Mutating a minibinder against a Providencia CdiI immunity protein

The target was a CdiI family contact-dependent growth inhibition immunity protein from Providencia.

Target sequence: MLDYDSGDNVSIRVNERFYFIFVLSGYHFFVRDNETPVYCLEKDTTEEKLGEMLKLALSQCRIIDPYENSDFFDRKRIDEDYKEWVGDVLIKCKFKSIKSLFLNMMSCSIKRINGNIILQPSLHKKLKDWTRDGYSDDDDIILPDTVTNAELGKAIKEVLSRCRSMVK

Starting binder sequence: MKDYKKEAKKLAKKNGMKNLTKDEIFDLMLGIAMLEMGYGIEVVSKVSKVDEKVLKKLKEKLQ

This is the structural model for those sequences.
């Protein structure tokens, strides 16, 4: 199992107003990349644009070994970058509170590995916490990595429709 | 795809570790990943900041 956790990884989240796309980098253990922005698309964006942005994000994933670059995995830096993103979104997108940003947020994990794109739904378990509780591989969408932008965007919307919430 | 948060919590529970902070969970996640990459206990402890005794117990349960 050790050899194949290194593919390209992206997290995509959506609430009632926006998609947010996070480039993840690392090796076996992945965290938000520190050289790319969090991409933001309005909820009414096209499937083609959504797929296009997802492919861009996948192309920006980096392989980073924690032994060779432990600073990349510094949790203080990671936490501060996340808080900065939240603060920016609250102001720029005019969310009234952290709660309003996250309350209806769903999350999907996307991995490109071995010629495939694998999209995985999740459970919104706590305000800021998503898990795979109640899901299995049968809930995943698997596509060849040769899919069009529109096909990928359609799959993203489908996998997000499979997400569930325990939050309020 | 490997869910290191879920695995860290599961392994911590099996080792009697309760009331872990967010930071401790992160450190365990990094430590578990590095053990699976084949790094030795001393290297993993230095980078992940997880105590070597904890890592030895975790390694036993990772097979």
């Amino acid at each position: 199992m050790l050899d194949y956790d290194s593919g390209d990884n992206v997290s995509i989240r959506v609430n009632e107003r926006f998609y947010f796309i996070f480039v993840l980098s690392g090796y076996h253990f992945f965290v938000r990349d520190n050289e790319t922005p969090v991409y933001c698309l309005e909820k009414d964006t096209t499937e083609e644009k959504l797929g296009e942005m997802l492919k861009l994000a996948l192309s920006q994933c980096r392989i980073i070994d924690p032994y060779e670059n432990s600073d990349f995995f510094d949790r203080k830096r990671i936490d501060e970058d996340y808080k900065e993103w939240v603060g920016d979104v609250l102001i720029k997108c005019k969310f009234k509170s952290i709660k309003s940003l996250f309350l209806n947020m769903m999350s999907c994990s996307i991995k490109r590995i071995n010629g495939n794109i694998i999209l995985q739904p999740s459970l919104h378990k706590k305000l800021k916490d998503w898990t795979r509780d109640g899901y299995s591989d049968d809930d995943d969408i698997i596509l060849p990595d040769t899919v069009t932008n529109a096909e990928l965007g359609k799959a993203i919307k489908e996998v997000l429709s499979r997400c569930r919430s325990m939050v309020k | 795809m490997k869910d290191y948060k879920k695995e860290a919590k599961k392994l911590a529970k099996k080792n009697g570790m309760k009331n872990l902070t967010k930071d401790e969970i992160f450190d365990l996640m990094l430590g578990i990943a590095m053990l699976e990459m084949g790094y030795g206990i001393e290297v993993v402890s230095k980078v992940s900041k997880v105590d070597e005794k904890v890592l030895k117990k975790l390694k036993e349960k990772l097979q």

All structures and binding outcomes here are predictions, with no experimental measurements behind them.

We begin with D23L and L30F in the binder's second helix. D23 formed a salt bridge with the target's R75, while L30 lay against the target's F29, P66 and F73. The calculation strongly disfavored the pair and gave no reliable pose. Lost charge pairing or crowding by the ring could be responsible.

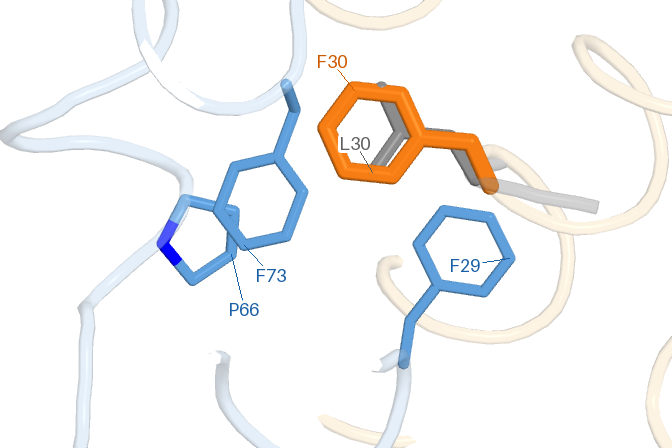
L30F beside the target's F29, P66 and F73, with the old side chain gray, the new one orange and target residues blue. Dashes in these pictures mark polar contacts in a single prediction; the text counts only contacts that most of the models share.

The second design combined the loop mutations Y39M and K49D. Y39 hydrogen-bonded to the target's D65 and touched its Y67; K49 had no lasting partner. This was predicted to be deleterious. D49 gained a salt bridge to the target's R75, but methionine kept only the Y67 contact, so the missing hydroxyl may have outweighed that gain.

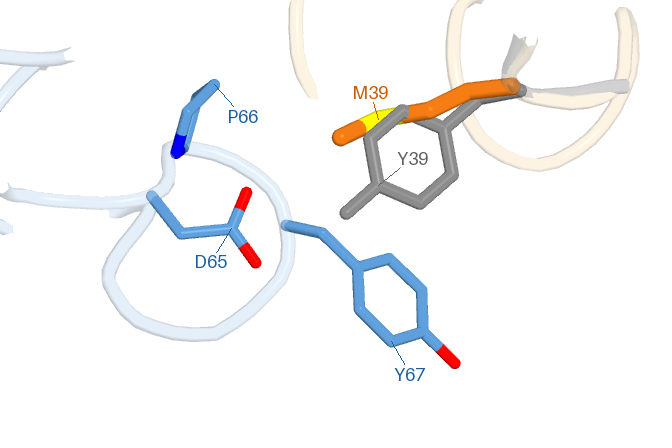
Y39M with the target's D65, P66 and Y67.

Next came F26Y and V43A. F26, in the second helix, nestled among the target's F29, V31, R75 and I78, and V43, in the third, met its Y67. The calculation favored this design, and both mutations were carried forward. A43 still reached Y67, while Y26 hydrogen-bonded to the backbone of the target's F73. That bond plausibly helped, although neither mutation was tried alone.

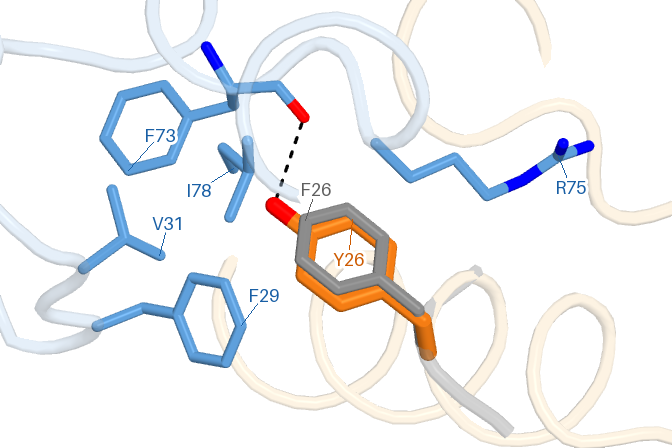
F26Y among the target's F29, V31, F73, R75 and I78.

D23Q and D27S replaced two aspartates that formed salt bridges with the target's R75. Relative to the best design so far, they were predicted to be strongly deleterious. Q23 only grazed the arginine and S27 had no stable contact, suggesting that polarity could not substitute for negative charge.

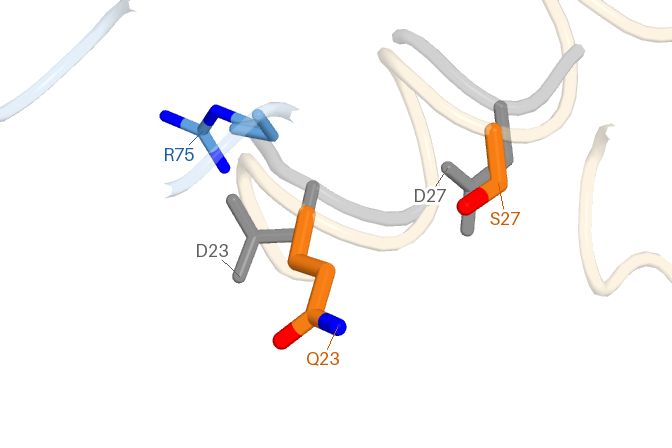
D23Q and D27S near the target's R75.

E36I changed a second-helix residue with no persistent target contact. It was disfavored. Isoleucine found no partner either, and although a few contacts appeared elsewhere, the interface offered no explanation for the decline.

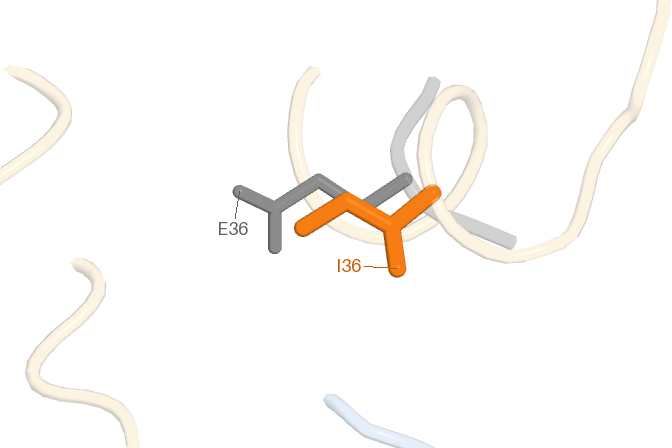
E36I, with no target residue close enough to be drawn.

One position along, M37I altered a residue resting on the target's Y27, H28 and P66. It was predicted to be beneficial and joined the best design so far. Isoleucine kept those partners, and the binder's Y4 gained a hydrogen bond to the backbone of the target's H28. A less flexible, branched side chain may have settled more readily on this patch.

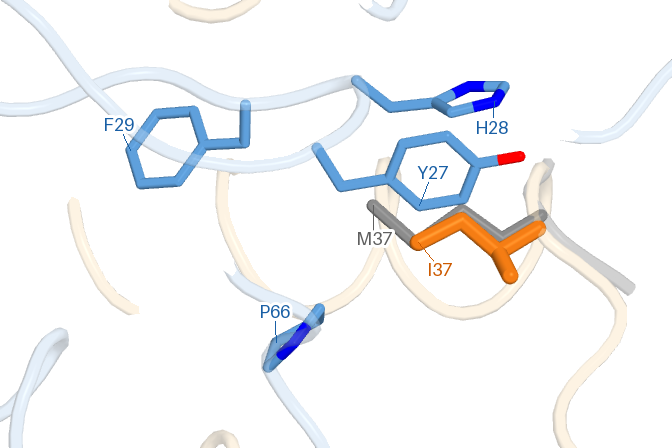
M37I with the target's Y27, H28, F29 and P66.

Then came Y4A, D27E and E36R. Besides its hydrogen bond, Y4, in the first helix, leaned on the target's H28 and F29; D27 paired with the target's R75, and E36 brushed H28. The calculation disfavored the combination. None of the replacements held a contact, and a new salt bridge from the binder's K6 to the target's D133 apparently could not compensate.

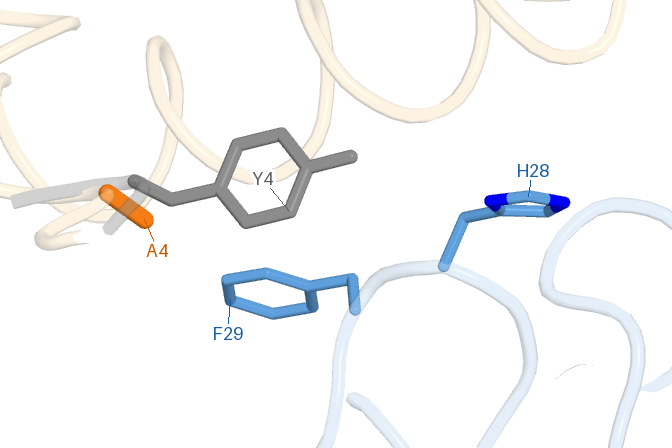
Y4A beside the target's H28 and F29.

Another design combined Y4S, K22N and V47L. Y4 engaged the target's H28 and F29, K22 formed a salt bridge with its D79, and V47, in the third helix, touched its Y67 and S70. The set was predicted to be deleterious. S4 and N22 lost their partners, and L47 retained only Y67. Any of these losses might have mattered.

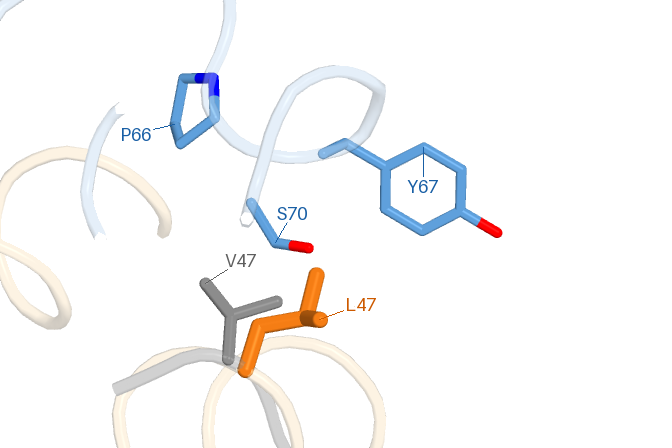
V47L with the target's P66, Y67 and S70.

Y26K exchanged the tyrosine that sat against the target's F29, R75 and I78 and bonded to its F73 backbone. This single mutation was strongly disfavored, and the complex could not be modelled with confidence. Lysine probably failed to fill the ring's space while bringing positive charge close to R75.

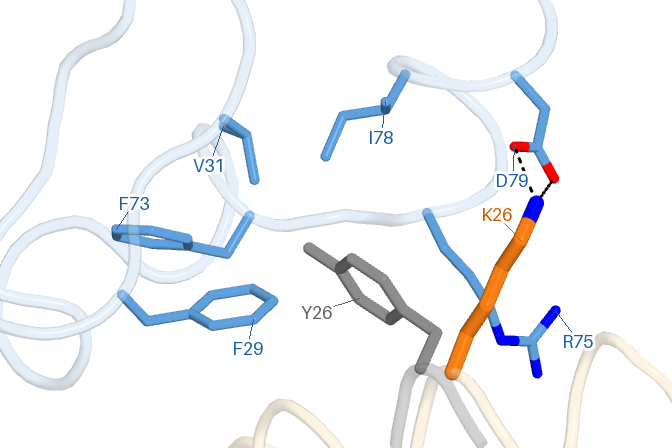
Y26K with the target's F29, V31, F73, R75, I78 and D79.

D23Q was then tried alone. The aspartate paired with the target's R75 but also lay near its similarly charged D79. The prediction was deleterious. Glutamine still touched R75, yet both its salt bridge and that of the binder's D27 disappeared. Attraction to the arginine seemed to count for more than any repulsion from D79.

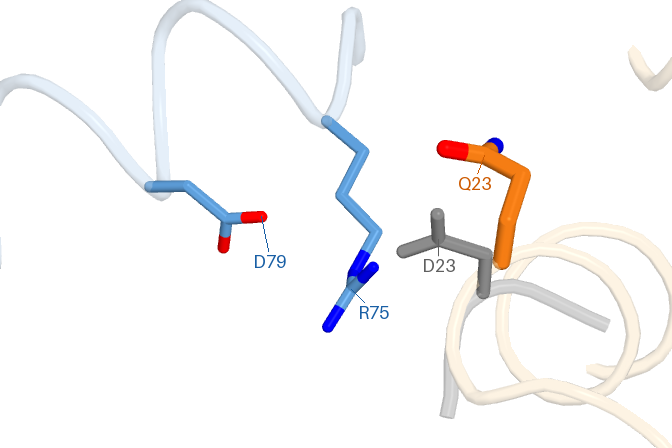
D23Q near the target's R75 and D79.

Y4H and D23L changed the binder's contacts with the target's H28 and F29 and with its R75, respectively. Together they were predicted to be highly deleterious. Histidine preserved the hydrogen bond to the H28 backbone but not the packing, and leucine touched R75 without a charge to offer. Both losses could have contributed.

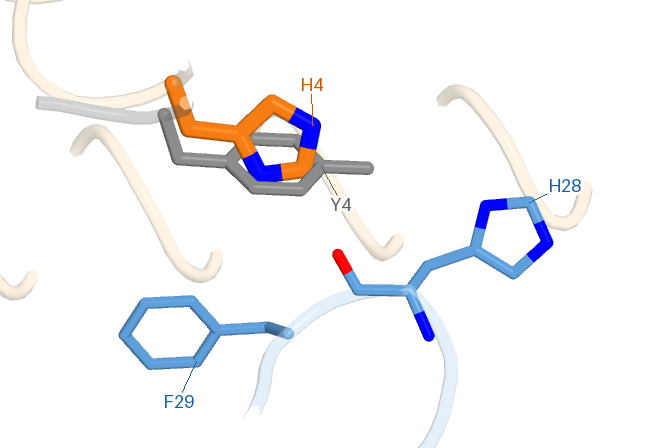
Y4H beside the target's H28 and F29.

D3Q, D23P and A33K followed. D3 skimmed the target's R132, D23 paired with its R75, and A33 sat on its F29. The calculation strongly disfavored them. P23 and K33 still touched their partners, but the binder shifted, losing contacts with the target's H28, P66 and D65. Proline may have distorted the helix, or lysine may have needed too much room.

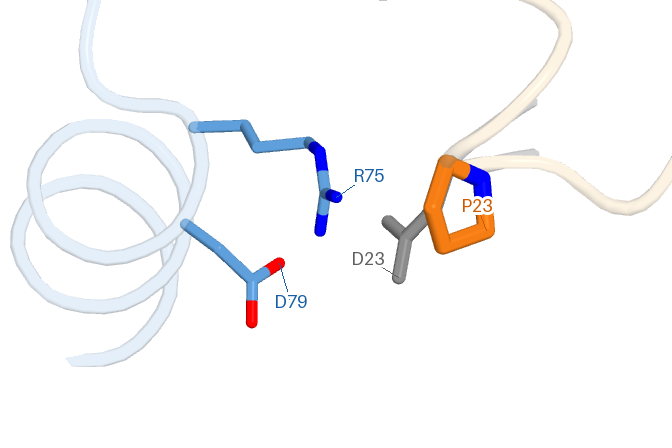
D23P near the target's R75 and D79.

A33F and V47P replaced the alanine on the target's F29 and the valine against its Y67 and S70. These were predicted to be severely deleterious, with no dependable pose. A bulky ring in a tight space and a proline within a helix were both plausible causes.

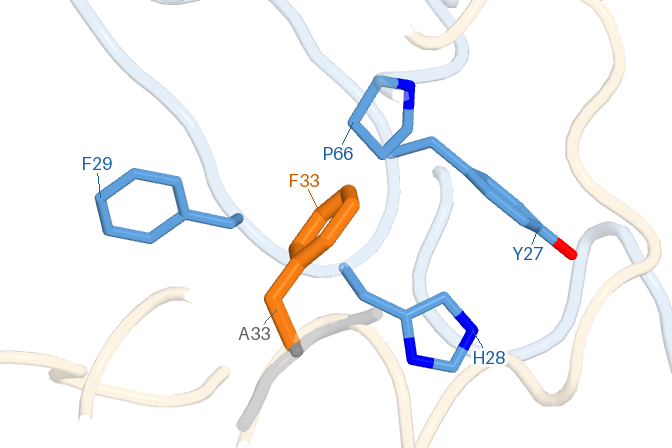
A33F laid onto the earlier design's pose, with the target's Y27, H28, F29 and P66.

The next design carried M1S, E7L and M29Q. M1 lay on the target's K111 and Q120, E7 had no regular partner, and M29 touched the target's F29. The calculation favored the trio, which became part of the best design so far. S1 made only glancing contacts, L7 made none, Q29 stayed on F29, and the binder's Y4 lost its hydrogen bond. These contacts did not explain the gain.

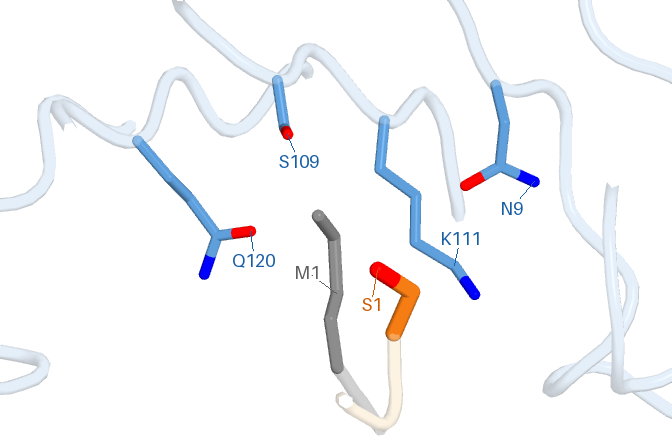
M1S with the target's N9, S109, K111 and Q120.

D23F, Q29R and L30M all fell in the second helix, where D23 paired with the target's R75, Q29 and L30 met its F29, and L30 also reached its F73. This design was heavily disfavored. R29 and M30 kept those partners, and F23 spread across the target's R75, K76 and D79. The extra packing probably could not replace the salt bridge, and the binder's K22 and K49 now approached positive target residues.

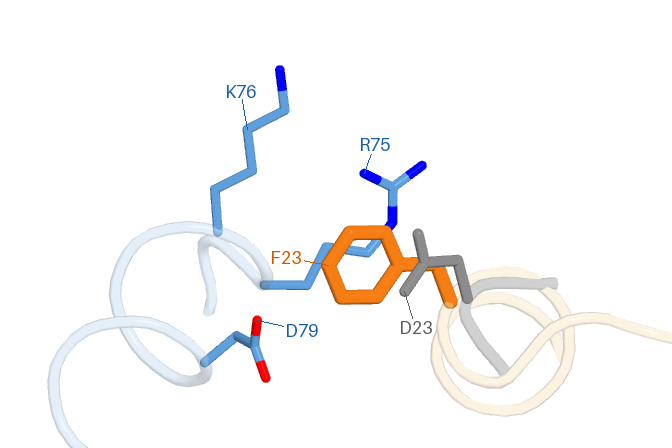
D23F with the target's R75, K76 and D79.

Y4W and D27S altered the ring on the target's H28 and F29 and an aspartate paired with its R75. They were predicted to be deleterious. Tryptophan preserved the packing and hydrogen-bonded to the H28 backbone, whereas serine lost contact. The weakened hold on R75 was the likelier cause.

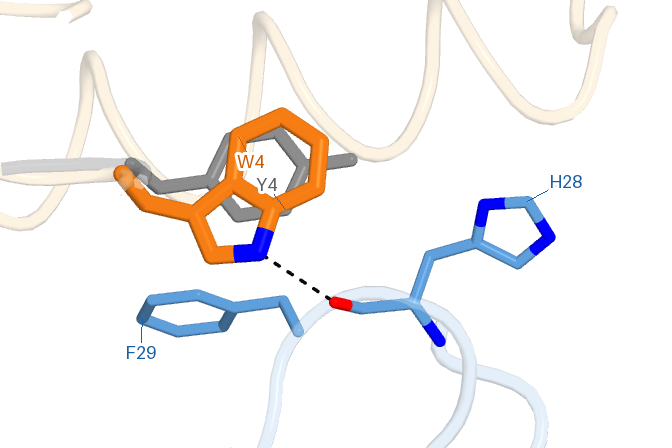
Y4W beside the target's H28 and F29.

D3Q, D23E and V47S changed residues that grazed the target's R132, paired with its R75, and rested on its Y67 and S70, respectively. The calculation strongly disfavored this set. Q3 had no partner, S47 scarcely reached Y67, and the binder's Y4 left the target's H28 and F29. E23 remained near D79 on the target but formed no salt bridge, hinting that length mattered as well as charge.

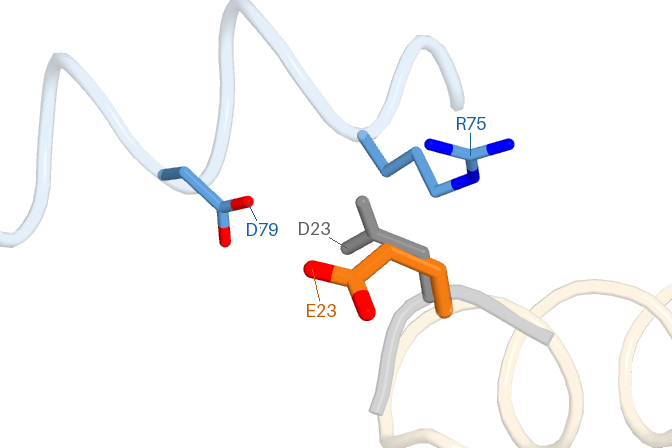
D23E near the target's R75 and D79.

The best design overall carried M1S, E7L, F26Y, M29Q, M37I and V43A. It was strongly favored over the start, with a confidently predicted interface.

Final binder sequence: SKDYKKLAKKLAKKNGMKNLTKDEIYDLQLGIAMLEIGYGIEAVSKVSKVDEKVLKKLKEKLQ

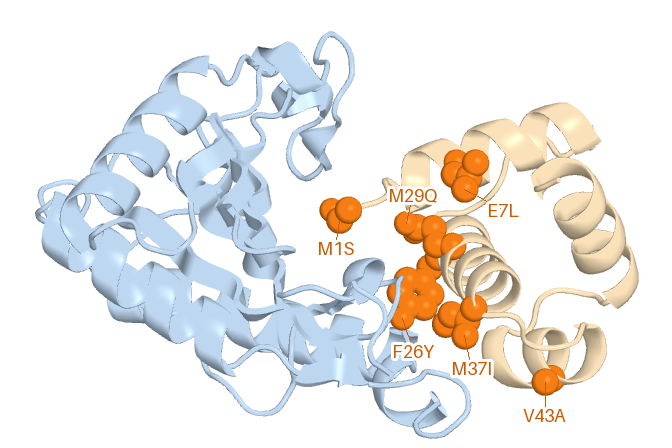
The final complex, with the target pale blue, the binder pale orange and side chains differing from the start as orange spheres.

So what did this target want? The predictions favored aspartates at binder positions 23 and 27, facing the target's R75. Every design that replaced either was disfavored, even with glutamate, although only D23Q was tested alone. They also favored tyrosine at 26, with its ring against the target's F29 and I78 and a hydrogen bond to its F73 backbone.

Around the target's Y27, H28, F29 and P66, the preferred binder offered a tyrosine ring at 4 and nonpolar L30, A33, M34 and I37, with isoleucine favored over methionine at 37. Its Y39 hydrogen-bonded to the target's D65 and joined A43 and V47 against the target's Y67, while its K5 paired with the target's D129.

The calculations argued against lysine at 26 and isoleucine at 36. Less certainly, because these came with other mutations, they argued against small residues at 4, bulky ones at 33 and prolines within the helices.